Q: The target is an NmrA-like domain-containing protein from Mycobacterium, and the binder is a minibinder.

Target sequence: MALSVVGAQVMPDSGYNTAKAAQENLIKNSGRPYSIVRATPFYEFALGLADSATDGDVVRLPPALFRPIAADDVATAVARAAVARPTNAVLEIAGPEAMGMDDFVRLGLAANGDQRRVVTDAQAPYFGAVIDDHTLAPDETATIFATRYSDWIDADSSRRI

Starting binder: SEERAERRRRVFEFDEELFAAFLEILSEIVQRSESVDEAERRLEEAVRILRRRARDWEEFGGSAERLIDMMERLLLRKIREVFEAR

Predicted complex (target, then binder):
Amino acid sequence: MALSVVGAQVMPDSGYNTAKAAQENLIKNSGRPYSIVRATPFYEFALGLADSATDGDVVRLPPALFRPIAADDVATAVARAAVARPTNAVLEIAGPEAMGMDDFVRLGLAANGDQRRVVTDAQAPYFGAVIDDHTLAPDETATIFATRYSDWIDADSSRRI
Amino acid sequence: SEERAERRRRVFEFDEELFAAFLEILSEIVQRSESVDEAERRLEEAVRILRRRARDWEEFGGSAERLIDMMERLLLRKIREVFEAR
Repeated sequence: MALSVVGAQVMPDSGYNTAKAAQENLIKNSGRPYSIVRATPFYEFALGLADSATDGDVVRLPPALFRPIAADDVATAVARAAVARPTNAVLEIAGPEAMGMDDFVRLGLAANGDQRRVVTDAQAPYFGAVIDDHTLAPDETATIFATRYSDWIDADSSRRI
Repeated sequence: SEERAERRRRVFEFDEELFAAFLEILSEIVQRSESVDEAERRLEEAVRILRRRARDWEEFGGSAERLIDMMERLLLRKIREVFEAR
């Protein structure tokens, strides 16, 4: 079982995503049984993503739609794939809600008391690439997990001491 | 500046790679362990190794340690769930 990322194959200007695409190709061409899980970005990444896009007090992010997912749901998918018979296929997984990357970070910053202002910019880069509503869209056959961002935020806040 | 932005982007990429490494470790632990006790022992060893390497990466040390703590808690919970279902 190998973990990859949704959109890796369509961001040639992203070194990280190009490397993930190459890894997938090596696995597929290995001649050995495999399962590849592609995940959308994790809810847990909101603050790190904000930091990567911060200039002063302003966070500049695109409105591109994507379906972020709880890391716990990704762990469930990975554990299932580990004990199952290899599928020789890619399984895409995603969260239940499409949202703009700008709004995703606005909600994450607000939940953490972070005062940085998010400015929407359709040309703001993601891993060095300009993205749109199709770039991070999961396959129509993707497995959609049930944890909503608002519910994850509420549970995460309760676990913080 | 452009250099500061590039550095922050590299830090974010490192964090994502560390998450991915932990989830692949989970896959191996679940596949290879015969009991919850064995699985937890394997997780403890993996975490110990990653913490030692994180100290060698001064640039990422503080951030990497917090991320390792979070992933350890997540994986421990998931391991227990998997082995309770057996």

A: Every structure and binding outcome discussed here is a computational prediction, not a measurement.

Q: Characterise the binding outcome of A20M with E45K in the binder.

A: Predicted binding improves. In the binder's first helix, A20 only grazes target L3 and K20, whereas the longer, flexible methionine lies against L3 and S4 on a target strand. Position 45, in the second helix, makes no lasting contact with either charge, and binder Q31 loses its hydrogen bond to the backbone of target A82. Added nonpolar contact at position 20 is the likeliest explanation, though neither substitution is tested alone. This mutant becomes the incumbent, the best design so far.

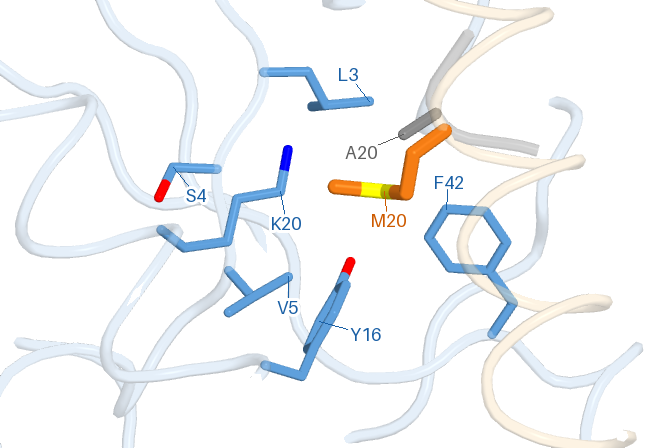
A20M near target L3, S4 and K20, with the old side chain gray, the new one orange and target residues blue. In every panel, a dashed line is a polar contact in that particular model; the text follows the consensus of the predictions, so the two can differ.

Q: Does the mutant with A5L and M70L bind more or less avidly than the incumbent?

A: About equally avidly, by prediction. Near the start of the first helix, leucine reaches target D55, where A5 only brushes S52. In the third helix, M70 rests against target E44 and R159, while the shorter, branched leucine just skims E44 and I161. Binder R8 also loses its hydrogen bond to the backbone of target D51. Gains and losses may cancel, and the incumbent stays.

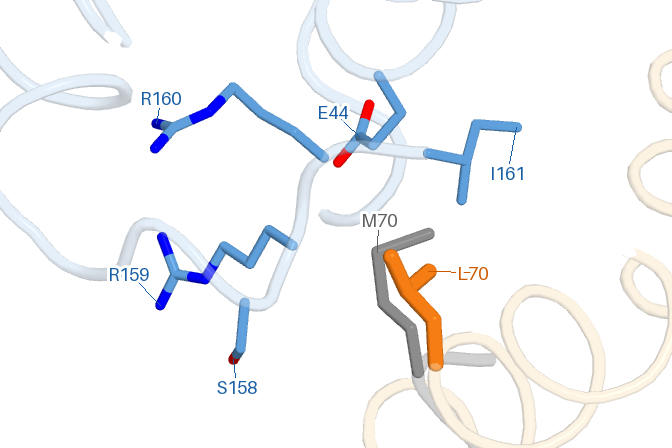
M70L near target E44, R159 and I161.

Q: Evaluate how A5I with F12L affects the binder.

A: It probably matches the incumbent, which is retained. Isoleucine at position 5 also reaches target D55. Binder F12, in the first helix, sits in a largely hydrophobic patch formed by target F45, G48, L49, S52 and F127, and leucine keeps all of these but F45. Binder R8 loses its hydrogen bonds to the backbone of target D51 and T54. Neither those bonds nor the ring appears essential in this combination.

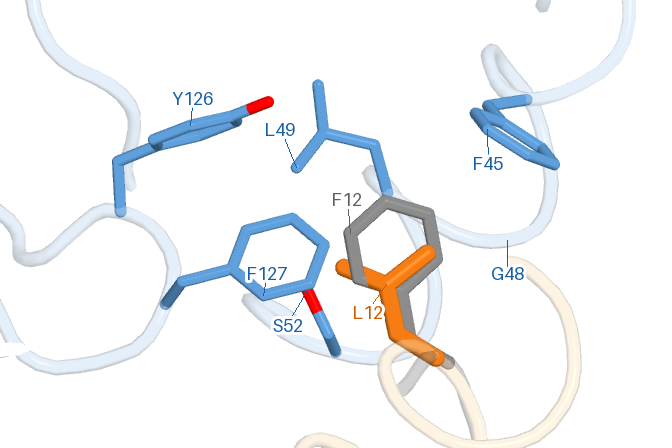
F12L among target F45, G48, L49, S52 and F127.

Q: Would V30L with K45R strengthen the binder's grip?

A: No, predicted binding stays roughly where it is. Late in the first helix, V30 lightly touches target A79, A82 and V83, and the longer leucine settles against A79. Neighbouring binder Q31 meets target A82 and regains its backbone hydrogen bond. Position 45 stays positive and out of contact. The added contacts bring no clear advantage, so neither substitution is kept.

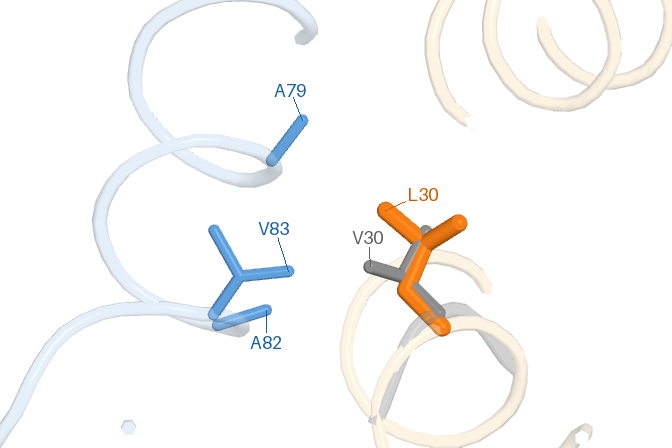
V30L facing target A79, A82 and V83.

Q: Were the binder to carry R8T, F12M and R73E, how would it fare?

A: Likely worse than the incumbent, so all three are dropped. In the first helix, R8 hydrogen-bonds to the backbone of target D51 and T54; the short threonine touches D51 and S52 without those bonds. Methionine at position 12 loses target F45, as leucine does. Position 73, in the third helix, has no stable contact before or after.

The F12L mutant loses the same bonds and the same F45 contact without a penalty, so these losses alone do not explain the result. Removing two arginines and adding a glutamate may suit this acidic target surface poorly, but no single cause is isolated.

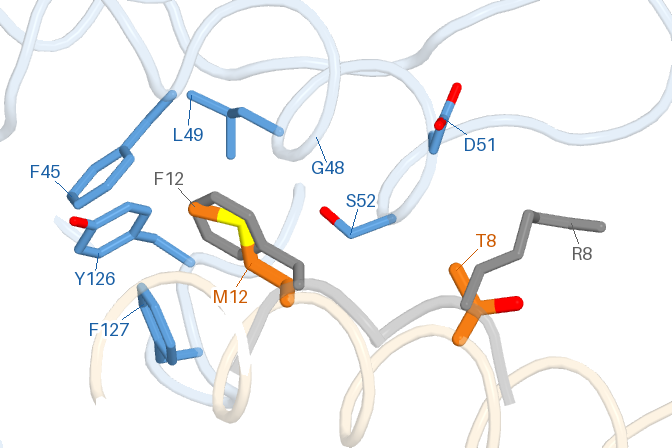
F12M and R8T near target F45, L49, D51, S52 and F127.

Q: What is the binding outcome of D15L with E16I?

A: Improved binding is predicted. In the first helix, E16 lies against the aromatic target residues Y16, F45 and F127. Isoleucine gives up Y16 but keeps both phenylalanines, plausibly a better match because no carboxylate has to shed water beside their rings. Position 15 makes no lasting contact either way, although leucine removes another negative charge and favors a helix. Binder M70 also gains target I161. The credit belongs to the pair, and both enter the incumbent.

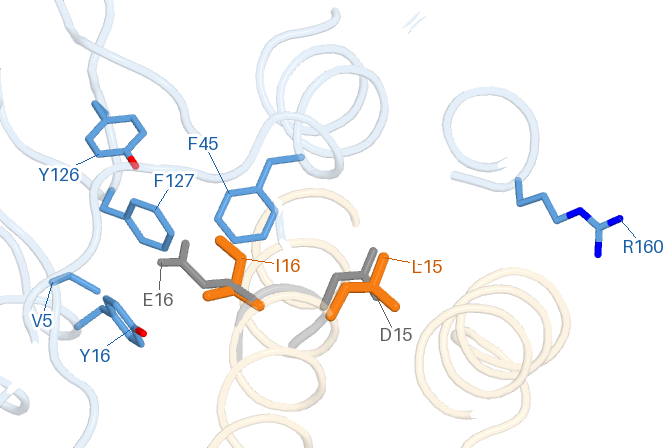
E16I and D15L near target Y16, F45 and F127.

Q: Is binding more or less avid with R9K, V30L and L74I?

A: More avid, by prediction. In the first helix, lysine at position 9 keeps arginine's contact with target S52. V30 touches target A82 in this background, and leucine spans both A79 and A82, small side chains that leave room for a bulkier partner. In the third helix, L74 meets target A71 and D72, while isoleucine retains only D72.

Elsewhere, binder Q31 regains target A82 and its backbone hydrogen bond, and binder K78 lies closer against target D72. Binder E24 loses its contact and hydrogen bond with target L3. Since V30L gives no gain alongside K45R, the benefit may depend on the other substitutions or the changed background. All three are carried forward.

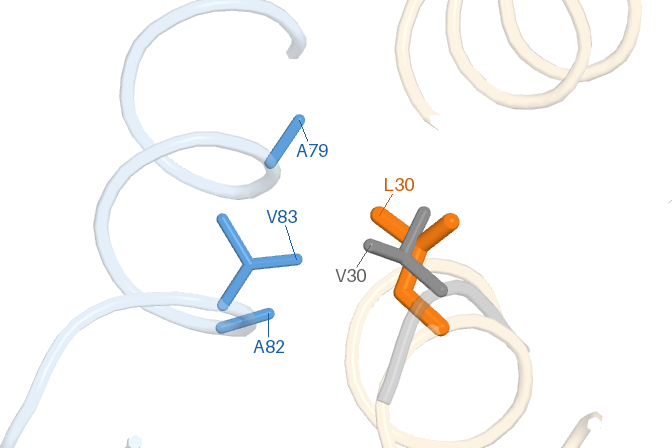
V30L beside target A79, A82 and V83.

Q: How do A21D and E28R affect the binder relative to the incumbent?

A: The mutant probably performs on a level with it. Both positions are in the first helix, and neither engages the target before or after. Changing charge at these sites seems to matter little, and the incumbent stands.

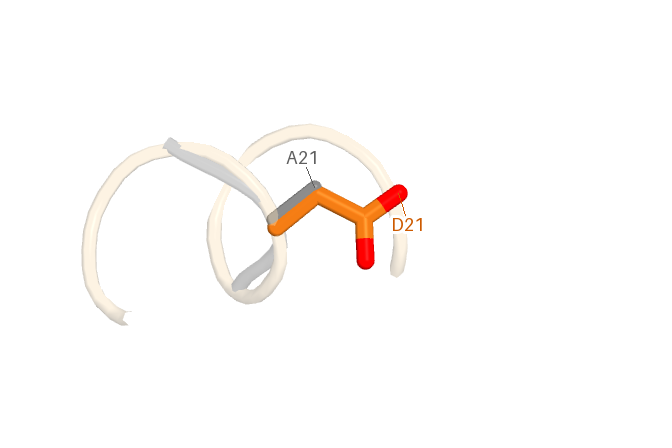
A21D, with no target residue close enough to be drawn.

Q: Would A5L, F12H and S27A tighten the grip?

A: No, the modelled grip is much the same. Leucine reaches target A53, where A5 has no stable contact in the incumbent. Histidine at position 12, smaller and more polar than phenylalanine, keeps target F45, G48, L49 and S52 but loses F127. Farther along the first helix, position 27 touches target M1 as serine or alanine, suggesting that the hydroxyl adds little. None is adopted.

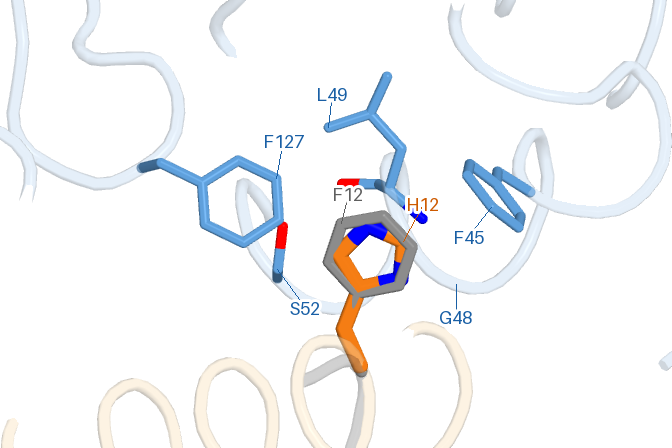
F12H among target F45, G48, L49, S52 and F127.

Q: How would a binder carrying F19M, S27A and M70L fare?

A: Likely on par with the incumbent, which remains. F19, midway along the first helix, contacts target F42, E44, F45 and I161; methionine, also hydrophobic, keeps all but I161. Leucine at position 70 holds target E44 and trades R159 for I161, while A27 still meets target M1. Binder E24 recovers its hydrogen bond to the backbone of target L3, and binder L30 loses target A82. The contacts appear to be redistributed without net gain.

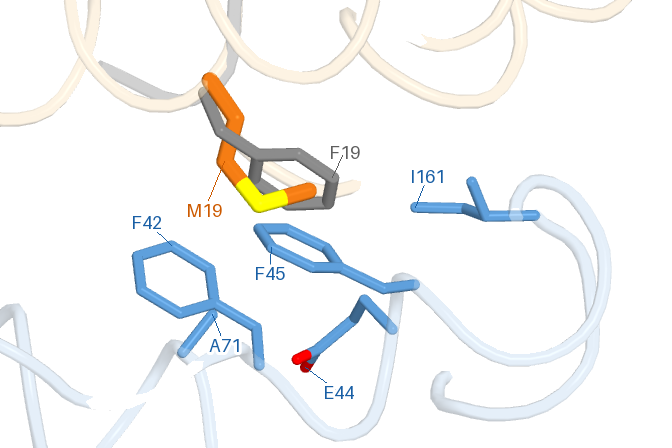
F19M near target F42, E44, F45 and I161.

Q: Characterise the outcome of F19A, D56E and M70L.

A: Predicted binding is unchanged. Alanine at position 19 retains only target F45. Position 56, in the second helix, stays out of contact, and L70 keeps methionine's partners, target E44 and R159. Binder E24 again bonds to the backbone of target L3, and binder R73 gains a hydrogen bond to target S158. These might offset the missing ring, but the incumbent is not displaced.

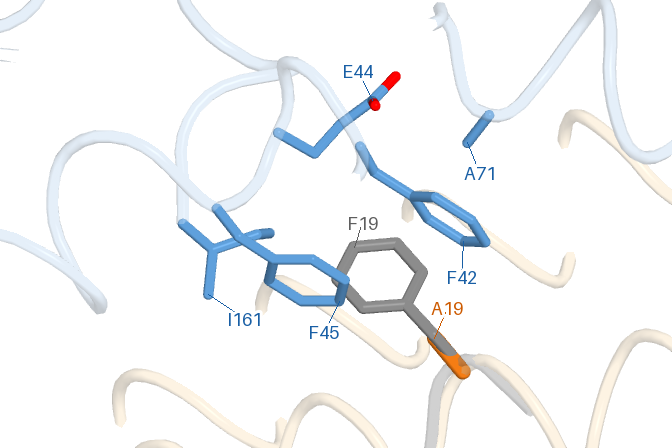
F19A near target F42, E44, F45 and I161.

Q: Does the mutant with just S27A and M70L bind more or less avidly?

A: It is expected to bind about as avidly as the incumbent. A27 preserves the contact with target M1, L70 adds target I161 to E44 and R159, and binder R73 hydrogen-bonds to target S158. Both substitutions roughly conserve size, and the extra contacts near the end of the target chain seem to count for little. Neither is kept.

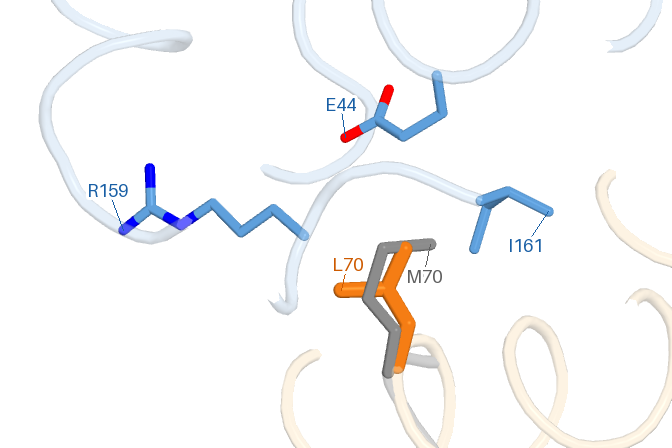
M70L beside target E44, R159 and I161.

Q: Evaluate the effect of A5L, F19A and W57N.

A: This mutant probably matches the incumbent, which stays. L5 makes only glancing contact with target D51 through T54, and A19 again keeps just target F45. Position 57, in a binder loop, is off the interface as tryptophan or asparagine. Binder E24 regains its bond to target L3. The contacts do not fully explain why losing so much side chain at position 19 costs so little.

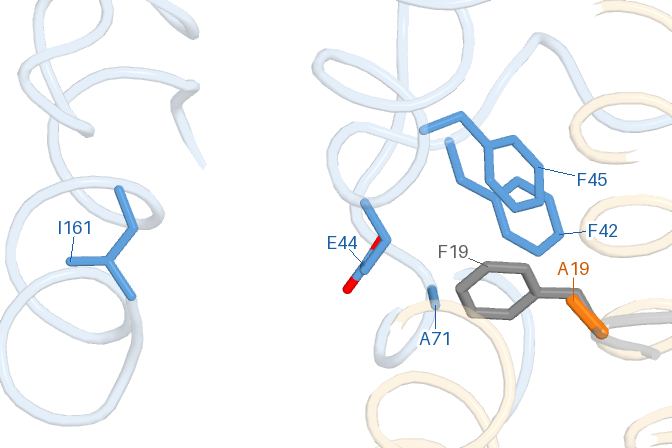
F19A facing target F42, E44, F45 and I161.

Q: Would S63G with R73A strengthen the binder's hold?

A: No, predicted binding holds roughly steady. In the third helix, S63 grazes target I161 and glycine does not, while binder F19 and L67 lose I161 too. That terminal target residue therefore looks dispensable. Position 73 has no lasting contact as arginine or alanine, and its positive charge does not appear necessary here. The incumbent is unchanged.

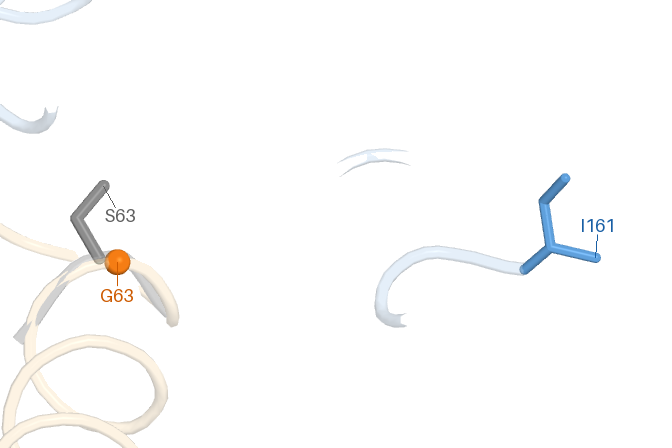
S63G near target I161.

Q: Were the binder to carry only F19A and M70L, how would it compare?

A: Likely level with the incumbent, so neither is adopted. A19 loses target F42, E44 and I161 but keeps F45, which binder L67 now also touches. L70 meets target E44, R159 and I161, and binder E24 recovers its bond to target L3. Neighbours may partly cover for the ring. The R73 bond to target S158 does not appear here, so tolerance of F19A does not seem to depend on it.

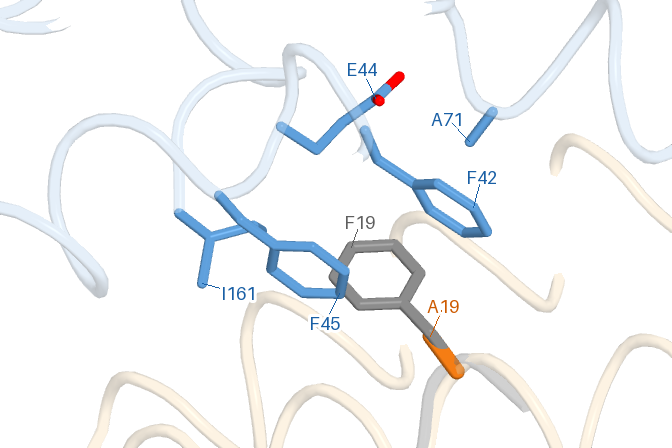
F19A beside target F42, E44, F45 and I161.

Q: Which design is best overall?

A: The one carrying R9K, D15L, E16I, A20M, V30L, E45K and L74I. It is predicted to bind far better than the starting design, with a confidently modelled interface.

Final binder: SEERAERRKRVFEFLIELFMAFLEILSEILQRSESVDEAERRLEKAVRILRRRARDWEEFGGSAERLIDMMERILLRKIREVFEAR

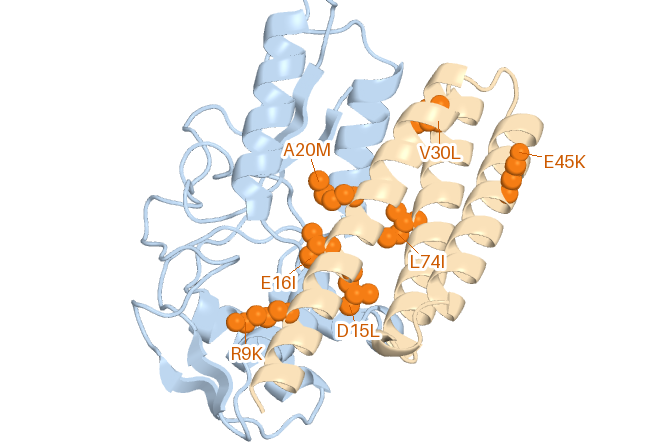
The final complex, with the target pale blue, the binder pale orange and side chains that differ from the start as orange spheres.

Q: What does this target want from a binder?

A: The predictions favor a long hydrophobic stripe on the binder's first helix. F12 and I16 cover target F45 and F127, M20 reaches the strand at target L3 and S4, and L23, L26 and L30 follow the target helix from V74 to A82. The improved mutants put nonpolar side chains at 16, 20 and 30, though always together with other substitutions.

Polar contacts border the stripe. Binder R8 bonds to the backbone of target D51 and T54, and binder Q31 to that of A82. On the third helix, R77 and K78 form salt bridges with target D72, suggesting a preference for positive side chains there, although neither is varied.

In the combinations tried, the predictions tolerate leucine or histidine at binder position 12, methionine or alanine at 19, alanine at 27 and leucine at 70, and show no reward for enlarging position 5. They favor avoiding acidic residues at 15 and 16, taken as a pair, and avoiding the combination of R8T, F12M and R73E.